User: The target is the nitrogen regulatory protein PII from Cyanophyceae.

Target sequence: MLQPVKKVEIIVSYLEVPAVLKILKKNSIRGYTVINNVSGSGEHGYSGDDLITNSYIMIICTDLEMAEKLSNAMQPLLKKLGGIFIITDAQWIAH

Starting nanobody, numbered sequentially: QVQLQESGGGLVQAGGSLRLSCAASGNTDDLRIMGWYRQAPGKEREFVAAISIIGGTDYADSVKGRFTISRDNAKNTVYLQMNSLKPEDTAVYYCASLKSGYWGQGTQVTVSS

Structure prediction before any mutation:
């Protein structure tokens, strides 16, 4: 059965992954996926592509309230570090 | 524009300690991630340690447990505490701004047996 969820995607430098995971833990978010050694262009065009790799973190939030809580917790960190935080509508297989 | 000035290098016996400093000036965005690299004669420059503006760190395996990177954001200064030094740590040590690719002039560290 497909259920609507919010998909949260975060891109930061690899050095910042522990800080992001700490925020997830503080907000009772236990499930996430990390992909390391990510490259790309955009807001990260000047941020360490030559010397530093980025990491991609994906979180499934069961509702918008959870995703917004995470957004609010992440905002001060992203202001200091740069990076990407996006929320998209998705469906997942509930079982 | 970023300017980086290392200091604190010198001659030390194996097992000894040194503390390197890197005074940085420039755009705050370029100083968000700072680090240390080193280059021994005849070798390529290699990563030693990095630190973010919020204190996240990474170390090369060869220095873990012996070297500690730190920073003082109020002074725009990055430090490398080097303990239990070995002759293979002999190199020119460079401070770097990792997001923008700026380098300091380097400071010589020589570890004698």
């Amino acid at each position: 059965m497909l259920q609507p969820v919010k998909k949260v995607e975060i891109i930061v430098s690899y050095l910042e992954v522990p800080a992001v995971l700490k925020i997830l833990k503080k907000n009772s978010i236990r499930g996430y996926t990390v992909i390391n050694n990510v490259s790309g262009s955009g807001e990260h065009g000047y941020s360490g592509d030559d010397l530093i790799t980025n990491s991609y973190i994906m979180i499934i939030c069961t509702d918008l309230e959870m995703a917004e809580k995470l957004s609010n917790a992440m905002q001060p960190l992203l202001k200091k570090l740069g990076g990407i935080f996006i929320i998209t509508d998705a469906q997942w297989i509930a079982h | 524009q970023v300017q980086l000035q290392e200091s604190g290098g010198g001659l030390v016996q194996a097992g000894g300690s040194l503390r390197l400093s890197c005074a940085a000036s420039g755009n705050t965005d370029d100083l968000r991630i700072m680090g240390w690299y080193r280059q021994a004669p005849g070798k390529e420059r290699e990563f030693v340690a990095a630190i973010s503006i919020i204190g996240g760190t990474d170390y090369a395996d060869s220095v873990k447990g012996r070297f500690t990177i730190s920073r003082d954001n109020a002074k725009n200064t990055v430090y490398l505490q080097m303990n239990s030094l070995k002759p293979e740590d002999t190199a020119v040590y460079y401070c770097a701004s990792l997001k923008s690719g700026y380098w300091g002039q380097g400071t010589q560290v020589t570890v004698s047996s």

Expert: All structures and binding effects here are computed predictions, not measurements.

User: Does Ala50Lys/Ser52Phe/Ile54Ala/Leu98Ile improve the binder's affinity?

Expert: No, predicted affinity drops sharply, so the starting design remains the reference. In it, binder Ser52 hydrogen-bonds to target Glu16, and binder Ile54 rests against target Glu16, Lys80 and Leu81. Phenylalanine cannot make that bond and alanine offers less surface, but the variant has no reliable pose to confirm either cause.

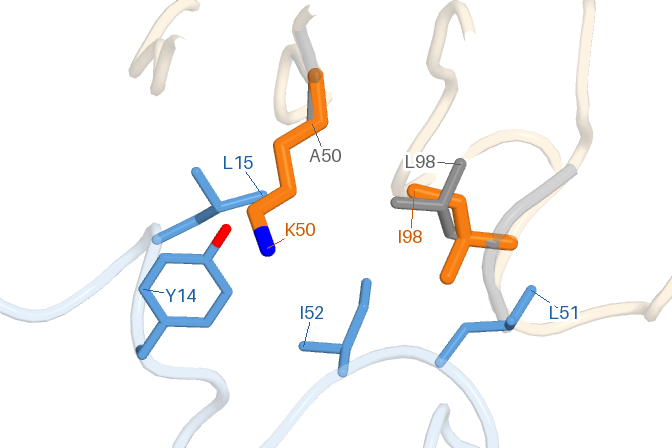
Leu98Ile and Ala50Lys overlaid on the earlier pose near target Tyr14, Leu15, Leu51 and Ile52, with old side chains gray, new ones orange and target residues blue. The close-ups each come from a single predicted structure, whose polar contacts are dashed; the text counts only contacts that most of the models share.

User: What would you expect from Arg32Met/Ser52His/Asp58Phe/Leu98Tyr?

Expert: Expect much weaker binding. In the reference, Arg32 in CDR1 hydrogen-bonds to the target's Lys80 backbone, and Asp58 in CDR2 to target Tyr14. Nonpolar replacements would forfeit both bonds, though the new pose is too uncertain to tell.

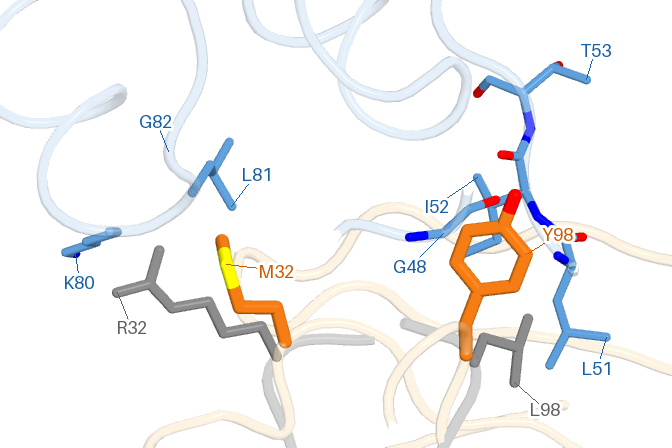
Leu98Tyr and Arg32Met overlaid on the earlier pose near target Leu51, Ile52, Lys80 and Leu81.

User: How would Arg32Tyr/Gly56Lys/Asp58Trp/Leu98Glu change engagement with the target?

Expert: It greatly weakens predicted engagement, leaving no dependable pose. Leu98 in CDR3 normally lies against target Leu51 and Ile52, a greasy patch that probably suits glutamate poorly, although any of these edits could contribute.

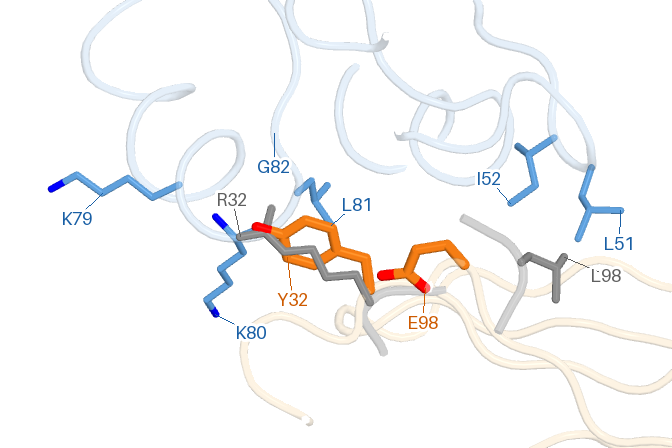
Leu98Glu and Arg32Tyr overlaid on the earlier pose near target Leu51, Ile52, Lys80 and Leu81.

User: Report the expected outcome of Arg32Asn/Ile53Asp/Asp58Gly/Ser97Tyr.

Expert: Binding is likely far poorer than the reference's. The binder cannot be placed with confidence, but asparagine may be too short to reach the target's Lys80 backbone, and glycine has no side chain to offer target Tyr14.

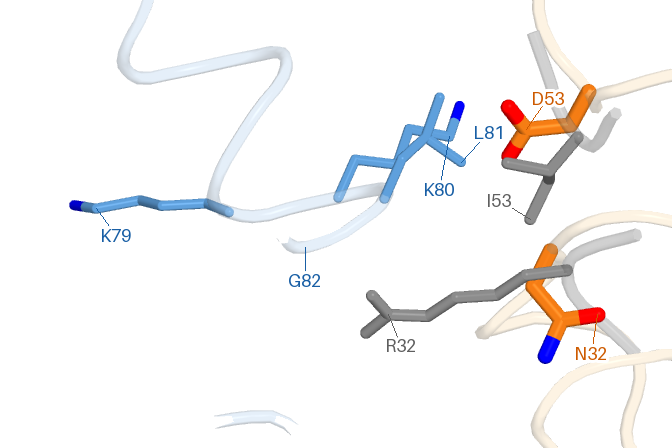
Arg32Asn and Ile53Asp near target Lys79, Lys80, Leu81 and Gly82.

User: Would Ala50Val/Ile53Asp/Ile54Arg/Leu98Ile bind any differently from the reference?

Expert: Yes, far more weakly in the prediction. Charges replace the CDR2 isoleucines facing target Lys80 and Leu81, which may spoil a nonpolar fit. Without a trustworthy pose, that is only an inference.

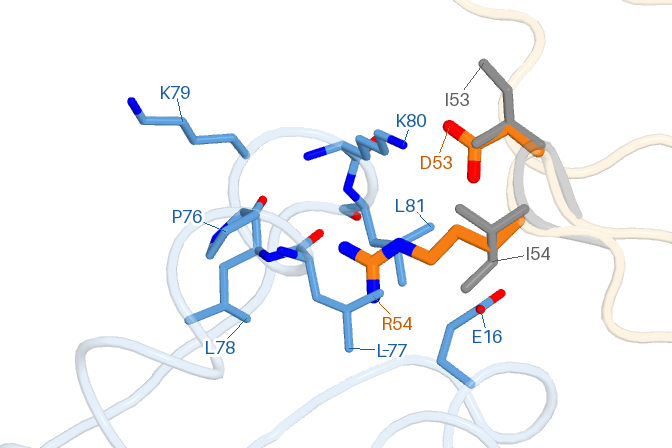
Ile54Arg and Ile53Asp overlaid on the earlier pose near target Glu16, Lys80 and Leu81.

User: Is Gly56Ser/Leu98Met a stronger binder than the reference, or a weaker one?

Expert: A stronger one, as modelled, and it becomes the reference. Gly56 only grazed target Leu15, whereas serine packs against it and hydrogen-bonds to target Glu16. Met98 keeps leucine's contacts with target Leu51 and Ile52 and adds a backbone-to-backbone hydrogen bond with Leu51, perhaps because its flexible side chain lets the loop settle.

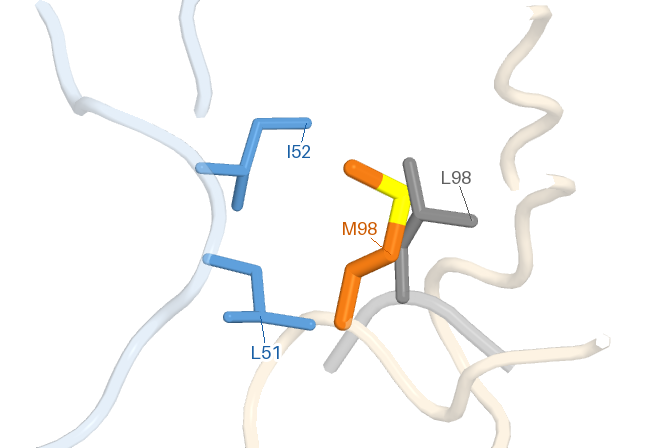
Leu98Met beside target Leu51 and Ile52.

User: Does Ser56Gly/Lys99Gln improve affinity?

Expert: No, computed affinity drops. Reverting to glycine gives up serine's hold on target Leu15 and Glu16. In CDR3, neutral Gln99 loses lysine's salt bridge to target Asp50 and its backbone hydrogen bond to target Ser47. The backbone bond made by binder Met98 also disappears.

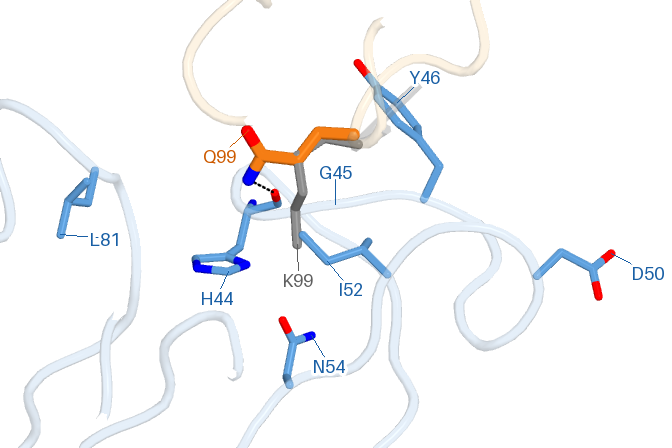
Lys99Gln near target Tyr46, Asp50 and Ile52.

User: What should I expect from Asp29Arg/Lys99Arg?

Expert: Expect stronger binding, making this the new reference. Arg99 keeps the salt bridge to target Asp50 and, in place of the bond to target Ser47, hydrogen-bonds to target Asn54. Its broad guanidinium group suits several partners at once. Binder position 29 only brushes target His44 before and after, so Arg99 is the likelier contributor, though untested alone.

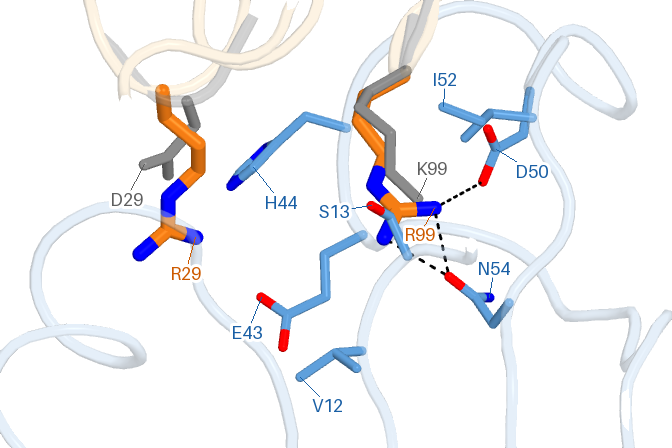
Lys99Arg and Asp29Arg near target His44, Asp50, Ile52 and Asn54.

User: How would Ser52Arg/Tyr102Glu affect engagement?

Expert: It weakens modelled engagement. Arg52 turns serine's hydrogen bond with target Glu16 into a salt bridge, while Glu102 hardly reaches the target. However, the pose shifts, and binder Ile33, Tyr37 and Ile53 lose their packing against target Ile52, Leu51 and Lys80, respectively. The new contacts apparently do not repay that loss.

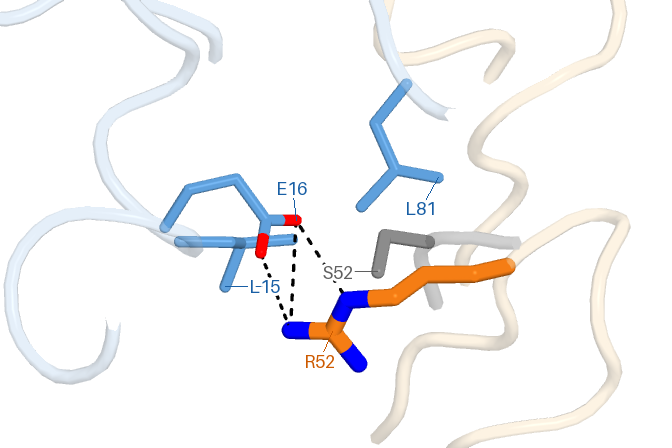
Ser52Arg beside target Leu15, Glu16 and Leu81.

User: Give the expected outcome of Arg29Lys/Ile33Leu/Ser56Ala/Asp58Tyr.

Expert: Binding is likely much impaired. The binder's contacts at 29 and 33 hold, but Ala56 cannot hydrogen-bond to target Glu16, and Tyr58 leaves target Tyr14 for Leu15 and Ile52. The pose moves, and binder Met98 loses its backbone bond.

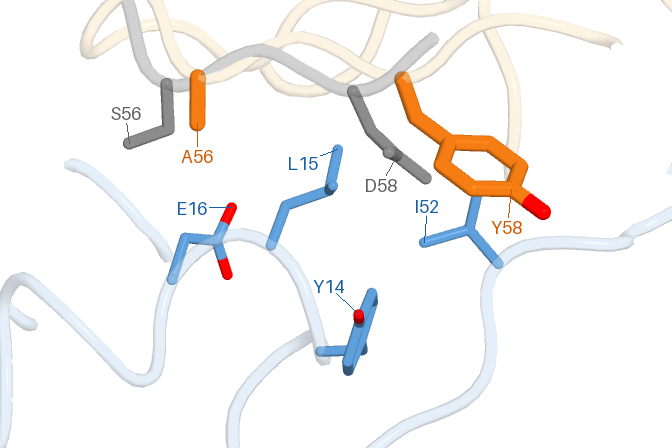
Asp58Tyr and Ser56Ala near target Tyr14, Leu15, Glu16 and Ile52.

User: Would Asp58Tyr/Gly101Arg bind any differently?

Expert: Yes, it is predicted to bind much more weakly. Tyr58 packs against target Tyr14 but lacks aspartate's hydrogen bond, suggesting that packing alone is a poor substitute. Arg101 finds no lasting partner where glycine skimmed target Asp49 and Leu51.

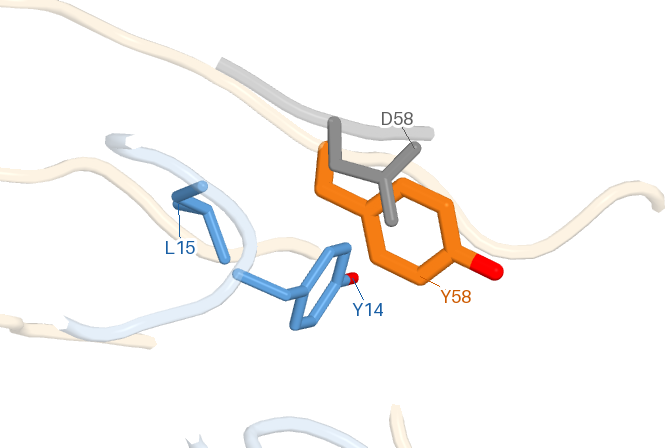
Asp58Tyr beside target Tyr14 and Leu15.

User: Which describes Met98Trp/Gly101Met, stronger or weaker?

Expert: Much weaker, by prediction. Trp98 lies against target Leu51 and Ile52 but loses the backbone bond to Leu51, and binder Arg99 slips off target Ile52. Met101 gains nothing over glycine. The added bulk may keep CDR3 from seating closely.

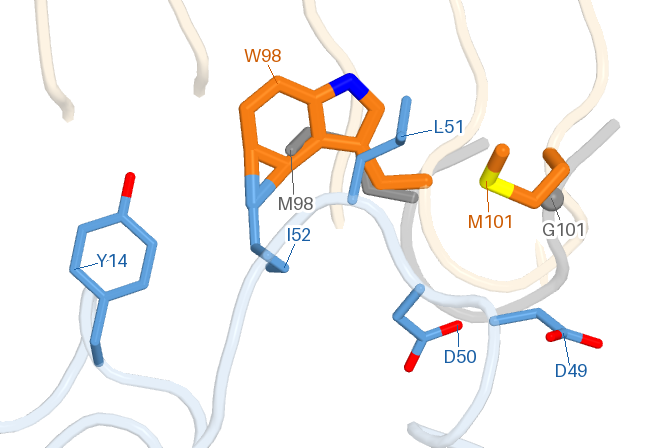
Met98Trp and Gly101Met near target Asp49, Leu51 and Ile52.

User: Does Ser52Thr/Asp58Asn raise affinity?

Expert: No, predicted affinity falls. The hydrogen bonds to target Glu16 and Tyr14 survive, and Thr52 adds packing on target Leu15 and Leu81, while binder Ser56 loses its packing on Leu15. These contacts do not clearly explain the drop, though the charge at 58 may matter.

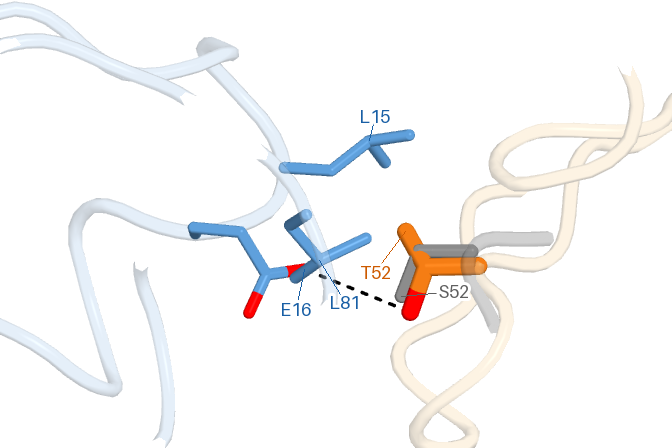
Ser52Thr beside target Leu15, Glu16 and Leu81.

User: What would you expect with Ile33Ser/Ile53Leu?

Expert: Expect weaker binding. Small, polar Ser33 scarcely reaches target Ile52, which isoleucine packed against. Leu53 keeps target Leu81 but loses Lys80. Both edits thin the packing, which plausibly accounts for the decline.

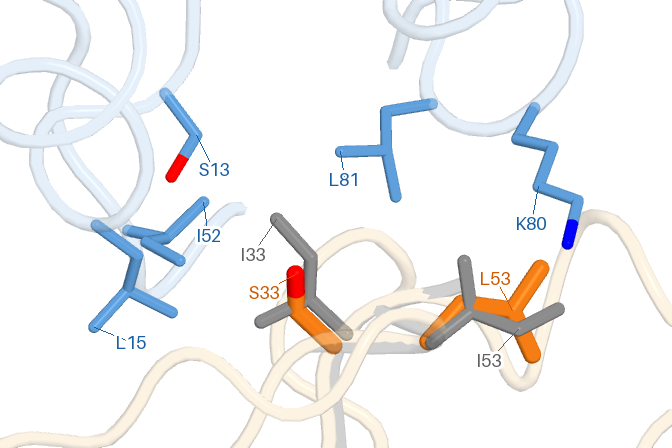
Ile33Ser and Ile53Leu near target Leu15, Ile52, Lys80 and Leu81.

User: How would Ser52Asn/Ile53Val/Ile54Leu/Gly101Tyr alter engagement?

Expert: It weakens computed engagement. Asn52 still bonds to target Glu16, and Tyr101 gains packing on target Asp49 and Leu51. But Val53 loses target Lys80, Leu54 loses target Glu16, and binder Ser56 and Met98 lose their hydrogen bonds. Even conservative swaps may unsettle neighbouring contacts.

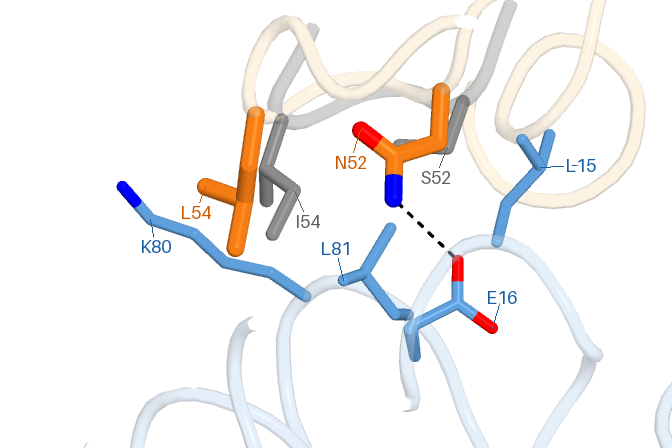
Ile54Leu and Ser52Asn near target Leu15, Glu16, Lys80 and Leu81.

User: Report the expected outcome of Arg32His/Ile54Met.

Expert: It is likely impaired relative to the reference. The shorter His32 only grazes target Leu81, where arginine packed. Met54 keeps target Lys80 and Leu81 but loses Glu16. Either loss could be responsible.

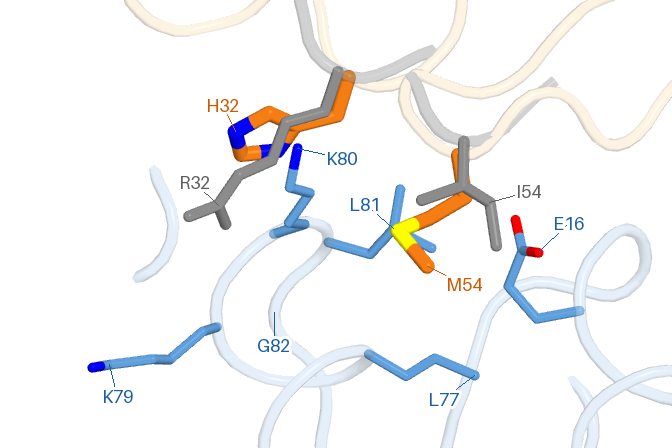
Ile54Met and Arg32His near target Glu16, Lys80 and Leu81.

User: Would Asp30Tyr/Ser52Asp/Thr57Tyr/Ser100Gly bind any differently?

Expert: Yes, more strongly in the prediction, and it becomes the reference. Gly100 makes a backbone hydrogen bond to target Asp50 that serine lacked, perhaps through added flexibility. Neither tyrosine gains a firm contact. Asp52 packs on target Glu16 and Leu81, but puts like charges together, and binder positions 52 and 56 both lose their bonds to Glu16. The contacts explain the gain only partly.

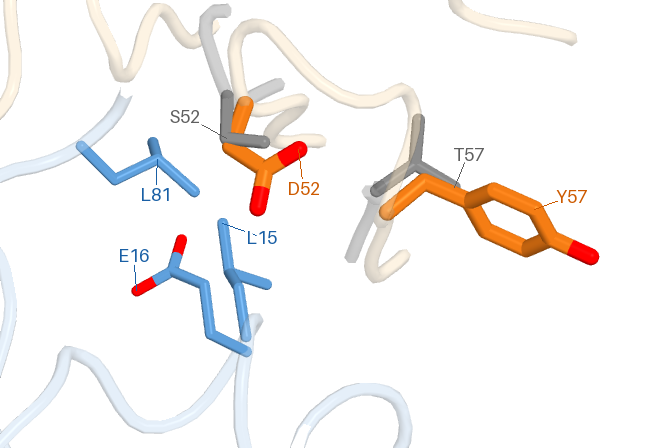
Ser52Asp and Thr57Tyr near target Leu15, Glu16 and Leu81.

User: Is Ile51Val/Arg99Tyr a stronger or a weaker binder?

Expert: A far weaker one, as modelled. Val51, like isoleucine, only skims target Leu15. Tyr99 packs on target His44 and Ile52 but gives up arginine's salt bridge to target Asp50 and hydrogen bonds to target Tyr46 and Asn54, the probable cause.

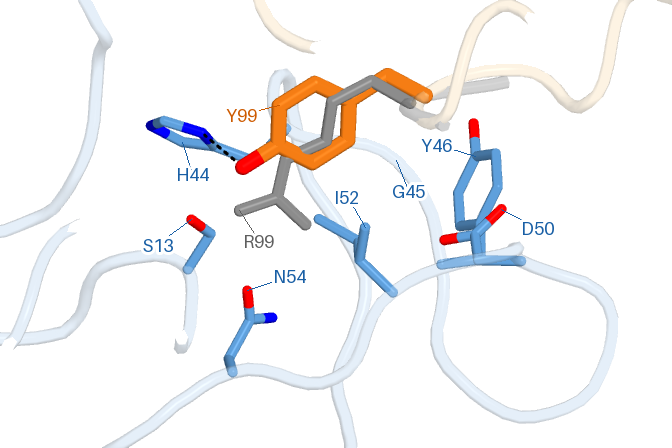
Arg99Tyr near target His44, Tyr46, Asp50, Ile52 and Asn54.

User: Which design is best overall, and what does this target want?

Expert: The best carries Asp29Arg/Asp30Tyr/Ser52Asp/Gly56Ser/Thr57Tyr/Leu98Met/Lys99Arg/Ser100Gly. It is predicted to bind far better than the start, with a confidently modelled interface.

Its sequence: QVQLQESGGGLVQAGGSLRLSCAASGNTRYLRIMGWYRQAPGKEREFVAAIDIIGSYDYADSVKGRFTISRDNAKNTVYLQMNSLKPEDTAVYYCASMRGGYWGQGTQVTVSS

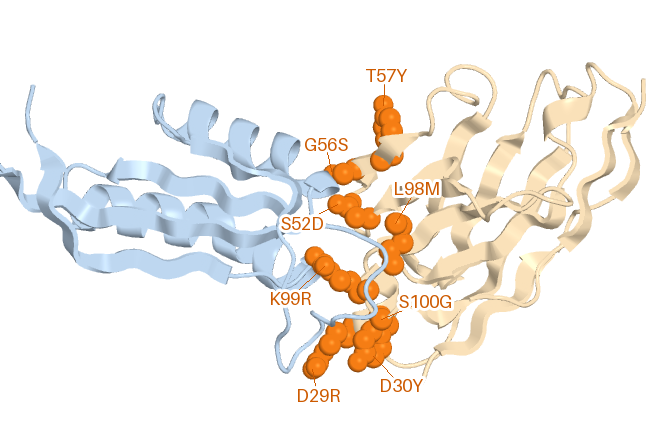
The whole final complex, with the target pale blue, the binder pale orange and side chains that differ from the start as orange spheres.

Every design combines edits, so preferences at single positions are inferences. In CDR3, the predictions favor flexible, nonpolar Met98 against target Leu51 and Ile52, positively charged Arg99 reaching target Asp50, Tyr46 and Asn54, and Gly100 bonding through its backbone to Asp50. Binder Ile33 and the framework's Tyr37 and Trp103 help cover the same nonpolar patch.

At the target's helical Lys80 and Leu81, the predictions favor the long Arg32 and the branched, hydrophobic Ile53 and Ile54. Target Tyr14 suits the hydrogen-bonding Asp58, and target Leu15 the small Ser56. Binder Asp52 belongs to the best design, but its benefit is uncertain beside target Glu16.

The predictions argue against removing the positive charge at binder position 99, putting aromatics at 98, enlarging Gly101, or replacing Arg32, Ile53, Ile54 or Asp58. They also disfavor adding a salt bridge or bulk at the expense of existing packing and backbone hydrogen bonds.